Side-chain replacements in a minibinder against a PemK/MazF family toxin

The target is a PemK/MazF family toxin from a type II toxin-antitoxin system of Actinomycetota, possibly a single domain of the protein. Its site combines a helical stretch near the C-terminus with neighbouring strand and loop residues.

Target sequence: MPRSVVVALVMRTARGIPTEVRLDNADGMPRECAISFDNLRTVPKALLVDRIAVLSRSRLSEVCAALDFALGC

Starting binder, 90 residues: ESPMTVKIAEILAILELFLDNGLLDVPGFDKLIERFIDVIKEHIKKMPKEVKKEILEFFKRLREFKDELGKKAQEKLEEIIKALEEEIEQ

A model of the two together, with the target as the first chain:
Amino acid sequence: MPRSVVVALVMRTARGIPTEVRLDNADGMPRECAISFDNLRTVPKALLVDRIAVLSRSRLSEVCAALDFALGC
Amino acid sequence: ESPMTVKIAEILAILELFLDNGLLDVPGFDKLIERFIDVIKEHIKKMPKEVKKEILEFFKRLREFKDELGKKAQEKLEEIIKALEEEIEQ
Repeated sequence: MPRSVVVALVMRTARGIPTEVRLDNADGMPRECAISFDNLRTVPKALLVDRIAVLSRSRLSEVCAALDFALGC
Repeated sequence: ESPMTVKIAEILAILELFLDNGLLDVPGFDKLIERFIDVIKEHIKKMPKEVKKEILEFFKRLREFKDELGKKAQEKLEEIIKALEEEIEQ
């Protein structure tokens, strides 16, 4: 069983760039924020203590676009 | 390891989650796979052999579901599998 997982950092302030996916209350987040795919990290699973929200398929499509752009940079 | 090799390995982990969860029909996944293959081709000579093996295993798993991909992505998938196999054999 893997003890680590790859994560993308969630930022309170969006920079408005294509490698971000913006989330809000409709996504289940307590406030507006952005996932940054320029800031991938490998972290111990033990640091993941609560699931706050689950991404919709529409947001997963945005993730694909953000990753596509991150690969082009 | 190079920054691009690290980025490729991290994005591979995300793509494995898409495959594990049957999310291959999400709009944009097909184009992302095409881009991922292009980037891997550009860096294939510089990658550690173990990273190449991990990438090859992913693409072989993805090939089992190739009908969910567009024709261009399917063609690129066969090309990258062949290229990776050749690189690993060296």

Every structure and outcome described here comes from computation, not measurement.

The binder's first helix lies against target Val6, Leu40, Leu60, Cys64, Leu67 and Leu71. The following loop meets target Arg57, Leu60 and Ser61, and the second helix covers Cys64, Leu67, Asp68 and Leu71. Each trial modifies the parent, the best design so far, and is compared with it. Replacements always refer to the binder.

The first trial changes Asp25 to Pro and Phe29 to Leu, and scores far below the parent. In the loop, proline gives up aspartate's salt bridge to target Arg57, while Leu29 still meets Cys64. New hydrogen bonds form to target Arg57 and Thr42, but binder Pro27 loses its backbone bond to Ser61. The lost charge, a stiffer loop or the smaller side chain at 29 could each be responsible.

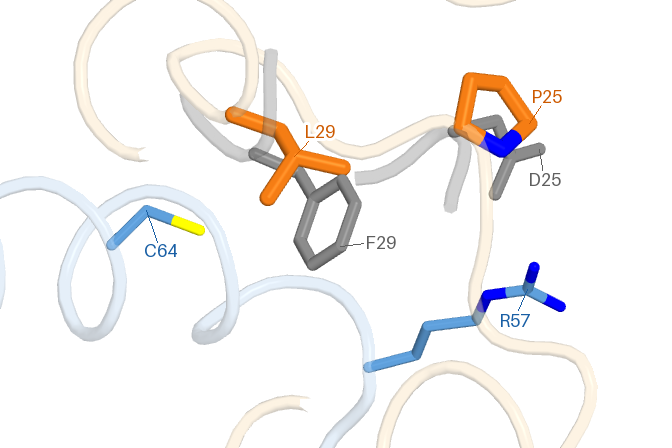
Asp25 to Pro and Phe29 to Leu beside target Arg57 and Cys64, with old side chains gray, new ones orange and target residues blue. Throughout, dashed lines are the polar contacts of just the one model drawn; the text goes by what most predictions agree on, which may be fewer bonds.

Replacing Lys31 with Arg and Phe36 with Leu, both in the second helix, leaves the design level with the parent. Arginine preserves the salt bridge to target Asp68, and leucine the nonpolar contact with Leu71. Binder Ile14 also reaches Val6, and the Asp25 backbone bonds to Arg57, without evident benefit.

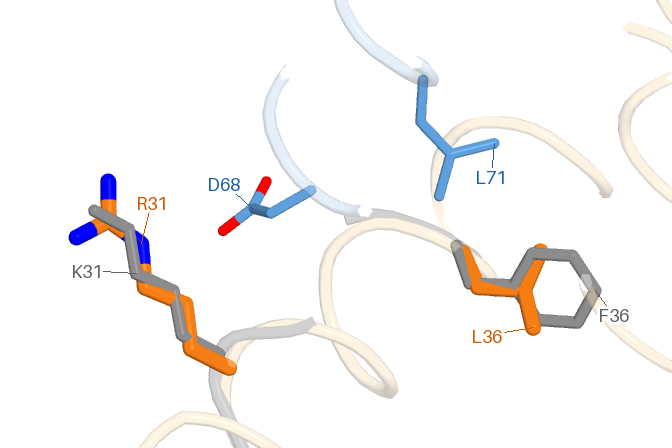
Lys31 to Arg and Phe36 to Leu, with target Asp68 and Leu71.

Lys66 to Arg makes no appreciable difference. This third-helix position has no lasting contact with the target in either form, and the charge is conserved.

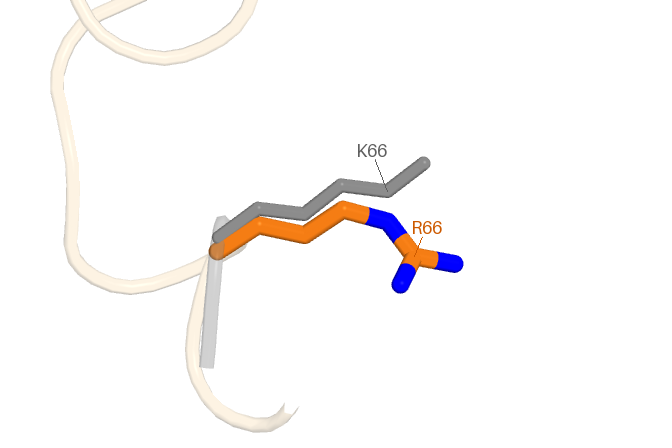
Lys66 to Arg, with no target residue near enough to be drawn.

With Phe18 to Tyr and Pro27 to Ser, the design scores about the same as the parent. The first-helix ring still rests on target Leu60 and Cys64, and its new hydroxyl bonds to the Leu60 backbone. Ser27 keeps the loop's backbone bond to Ser61 but loses proline's packing. The changes may be individually minor or may cancel.

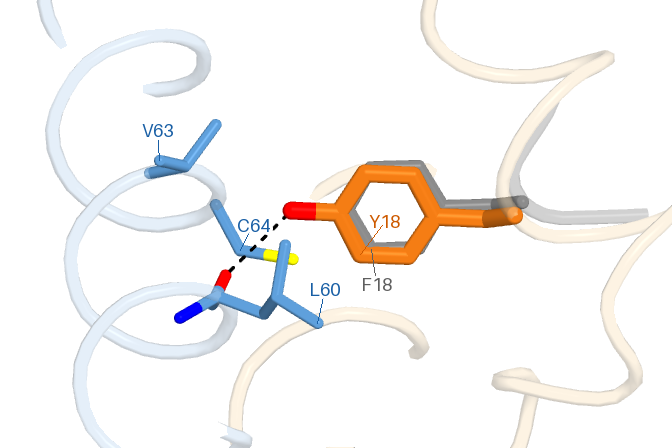
Phe18 to Tyr, with target Leu60, Val63 and Cys64.

Phe36 to Leu, tried alone, again matches the parent. Leucine takes over the contact with target Leu71, and binder Ile14 gains Val6, so an aromatic ring seems unnecessary here.

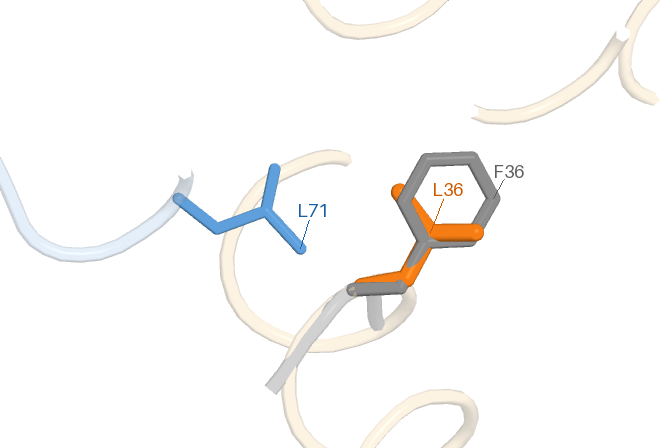
Phe36 to Leu, with target Leu71.

Leu32 to Val scores below the parent. Valine touches the same target residues, Cys64, Leu67 and Asp68, but binder Arg35 no longer packs against Asp68. Being shorter and branched close to the backbone, valine probably fills this space less well and suits the second helix less than leucine does.

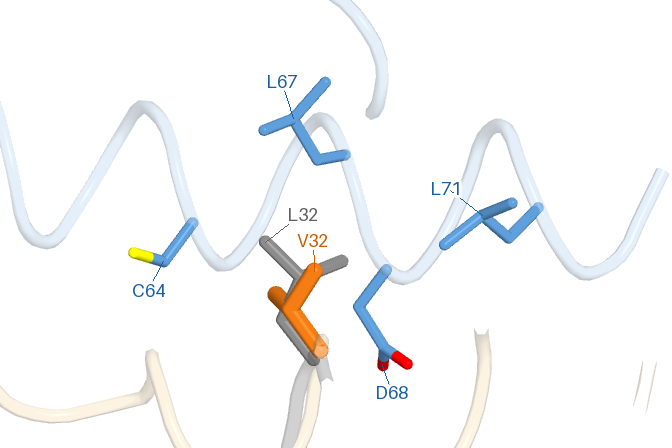
Leu32 to Val, with target Cys64, Leu67, Asp68 and Leu71.

The combination of Glu10 to Val and Leu32 to Ile falls far below the parent, and the binder cannot be placed reliably on the target. Previously, Glu10 lay along target Val6 and Leu40, and Leu32 against Cys64, Leu67 and Asp68. Both replacements put β-branched residues into helices, a plausible cost, but there are no dependable new contacts to check this against.

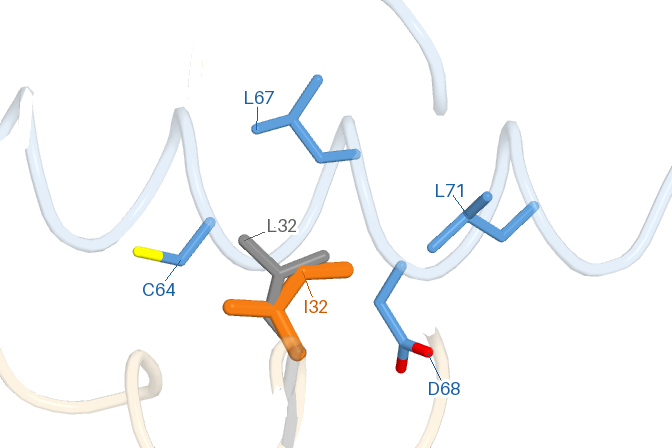
Leu32 to Ile, with target Cys64, Leu67, Asp68 and Leu71.

When Phe36 is changed to His, the design scores below the parent. Histidine still meets target Leu71, and binder Ile14 gains Val6, but Phe29 loses Cys64 and Lys31 its salt bridge to Asp68. Since leucine is tolerated here, the likely difficulty is a polar ring facing a nonpolar partner.

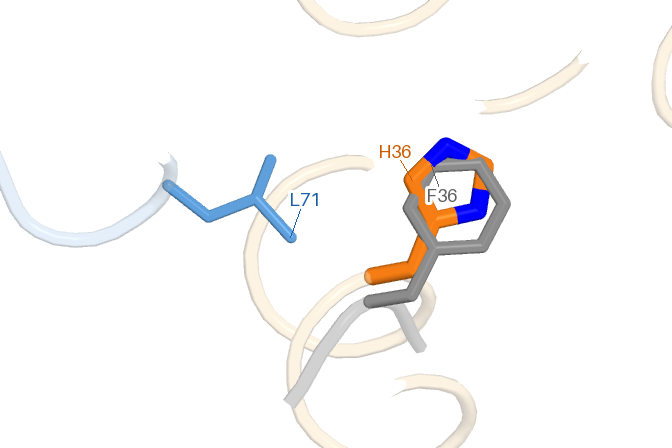
Phe36 to His, with target Leu71.

Ile11 to Val, Ala13 to Val and Phe29 to Trp together score far below the parent. The original residues contact target Leu67 and Leu71, Val6, and Cys64, respectively; the variant yields no trustworthy binding arrangement. A gap at 11 or crowding at 13 or 29 is conceivable, but these cannot be told apart.

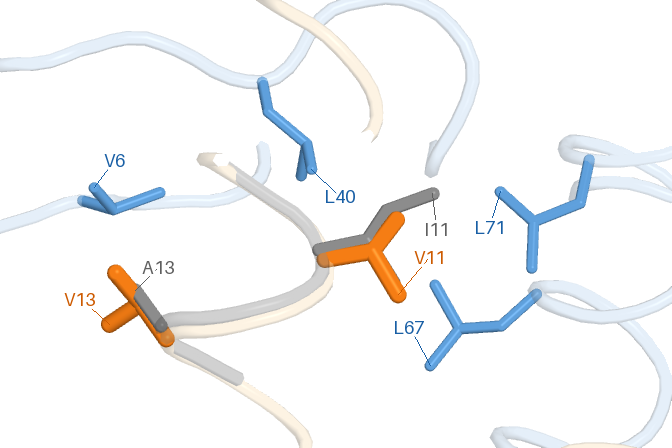
Ile11 to Val and Ala13 to Val, with target Val6, Leu40, Leu67 and Leu71.

The next trial combines Glu10 to Gln, Phe36 to Leu and Glu50 to Lys, and scores above the parent, which it succeeds. Gln10 retains the packing against target Val6 and Leu40 and adds a hydrogen bond to the Leu40 backbone; unlike a carboxylate, its amide can donate as well as accept. Leu36 stays on Leu71, binder Ile14 gains Val6, and position 50, in the third helix, remains outside the interface. As Leu36 alone is neutral, Gln10 is the likeliest source of the gain, though the charge reversal at 50 may contribute.

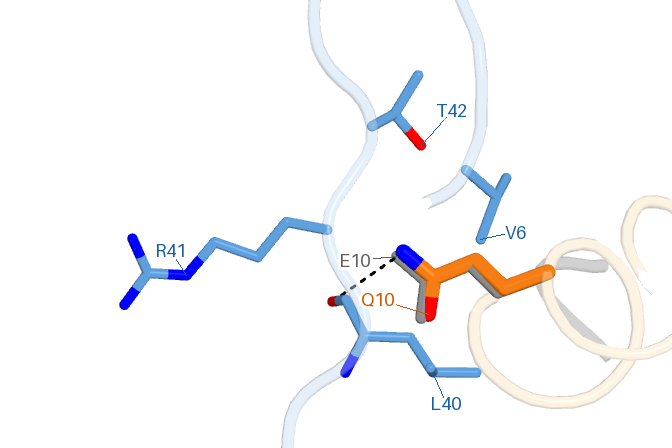
Glu10 to Gln, with target Val6, Leu40, Arg41 and Thr42.

Changing Phe18 to Leu and Leu23 to Glu puts the design below this new parent. Leu18 keeps target Leu60 but no longer reaches Cys64. In the loop, Glu23 stays against Leu60 and adds a salt bridge to Arg57. That ion pair apparently cannot offset losing the ring, placing a charge beside a nonpolar residue, or both.

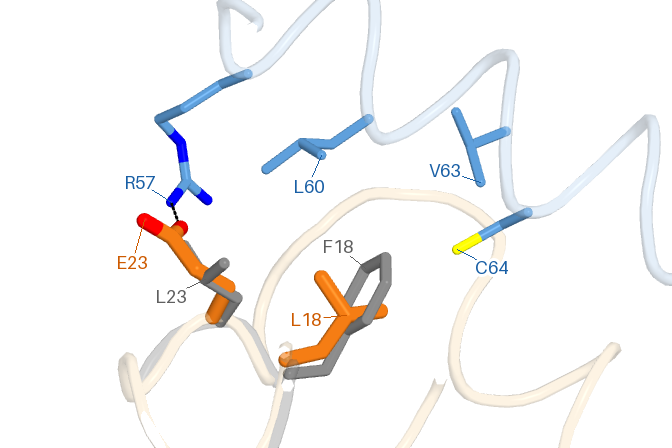
Phe18 to Leu and Leu23 to Glu, with target Arg57, Leu60, Val63 and Cys64.

Ala13 to Gln with Lys52 to Gln scores above the parent, and both are carried forward. Position 13 meets target Val6 before and after, while position 52 stays clear of the target. The longer Gln13 may cover Val6 more fully, but the unchanged contacts do not explain the gain or assign it to either replacement.

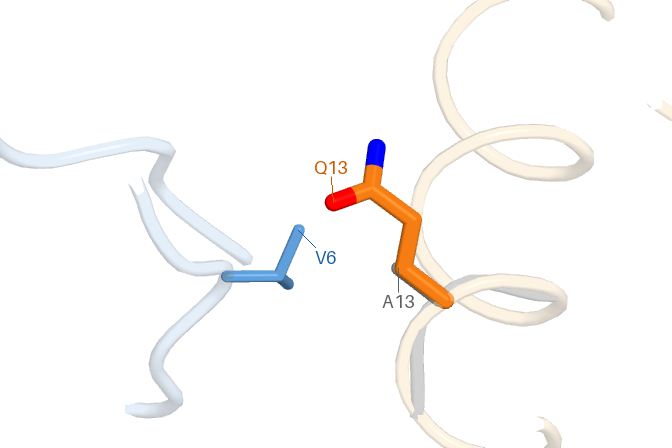
Ala13 to Gln, with target Val6.

Replacing Gln13 with Trp and Arg35 with Asn drops the design far below the parent. Tryptophan spreads from target Val6 onto Ser4 and Val5. In the second helix, the short, neutral Asn35 trades arginine's salt bridge with Asp68 for a hydrogen bond and loses Leu71. Binder Lys31 also releases Asp68, leaving that acid without an ionic partner on the binder. This may be the main cost, although tryptophan's bulk cannot be excluded.

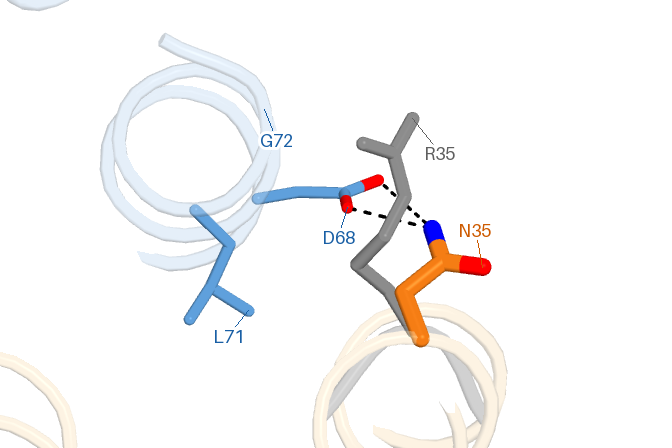
Arg35 to Asn, with target Asp68, Leu71 and Gly72.

A variant carrying Lys7 to Arg, Phe18 to Ile and Pro27 to Leu also scores far below the parent. Arg7 keeps the first helix's bond to the target Ala70 backbone, and Leu27 keeps its backbone bond to Ser61 but not proline's packing. Ile18 loses Leu60 and only grazes Cys64, and binder Leu23 leaves Leu60 too. Uncovering Leu60 is a plausible cause, though no replacement is isolated.

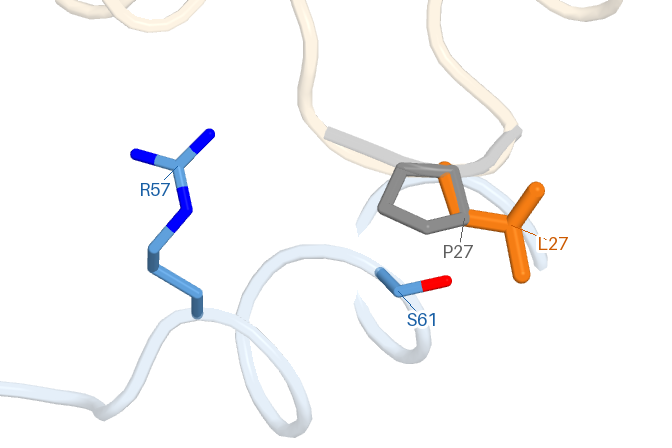
Pro27 to Leu, with target Arg57 and Ser61.

For Gln13 to Met with Ile14 to Val, the result is far below the parent. Methionine maintains the contact with target Val6. Ile14 bridges Val6, Leu40 and Leu67, whereas valine, one carbon smaller, loses Leu40 and scarcely reaches the others. Binder Lys31 again loses Asp68. An underfilled nonpolar patch seems the likelier cause, but methionine may share the blame.

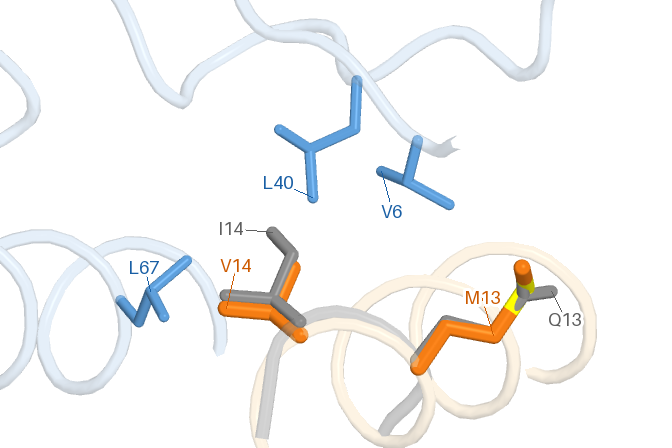
Gln13 to Met and Ile14 to Val, with target Val6, Leu40 and Leu67.

Leu23 to His and Gly28 to Glu, both in the loop, score far below the parent. His23 remains against target Leu60, Glu28 merely brushes Ser61 and Cys64, and the salt bridge from binder Lys31 to Asp68 disappears. The contacts explain little; histidine may suit Leu60 poorly, or the loop may need glycine's backbone freedom.

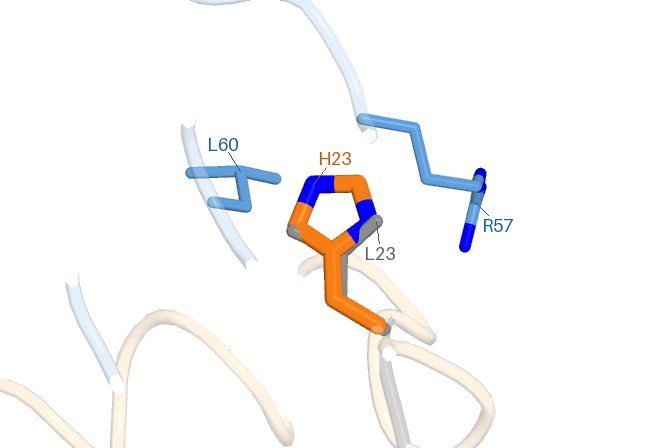
Leu23 to His, with target Arg57 and Leu60.

Leu36 to Ile scores above the parent and is retained. Isoleucine keeps target Leu71, and binder Lys7 gains a hydrogen bond to the Cys73 backbone, while Lys31 loses its salt bridge to Asp68. The different branching may seat the binder better against the target's C-terminus. Evidently, losing the Lys31 bridge need not lower the score.

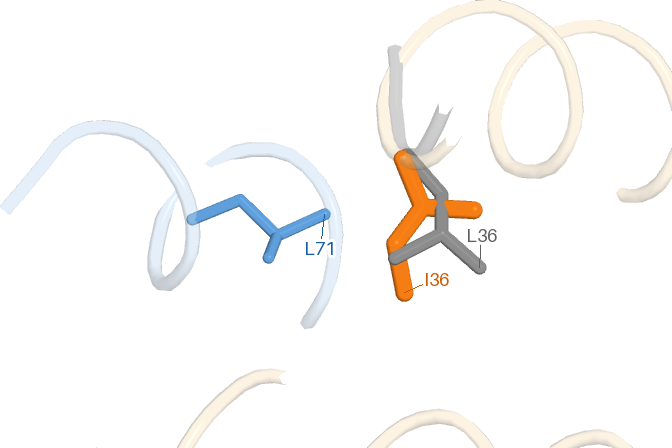
Leu36 to Ile, with target Leu71.

This last variant is the best overall, scoring far above the starting design with a confidently predicted interface. It carries Gln10, Gln13, Ile36, Lys50 and Gln52, and its Gln10 also forms a hydrogen bond to target Thr42.

Final binder: ESPMTVKIAQILQILELFLDNGLLDVPGFDKLIERIIDVIKEHIKKMPKKVQKEILEFFKRLREFKDELGKKAQEKLEEIIKALEEEIEQ

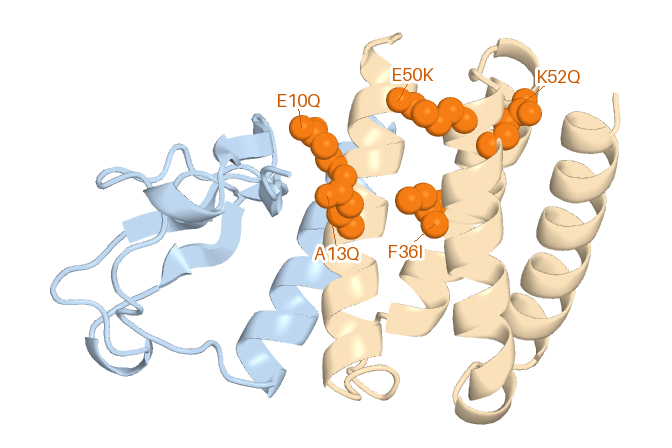
The final complex, with the target pale blue, the binder pale orange and side chains that differ from the start as orange spheres.

For this target, the predictions favor well-fitted nonpolar side chains over Val6, Leu40, Leu60, Cys64, Leu67 and Leu71. On the binder, that means isoleucine at 11 and 14, an aromatic ring at 18, leucine at 23 and 32, phenylalanine at 29 and isoleucine at 36. Around these, the favored design places glutamine at 10 and 13 against the target's Val6 strand, Lys7 by its C-terminal backbone, Asp25 against Arg57 and Arg35 against Asp68. The predictions disfavor valine at 32 and histidine at 36. Less certainly, because the replacements came in groups, they argue against shrinking 11, 14 or 18, making 23 polar, replacing Gly28, or removing the charges at 25 and 35.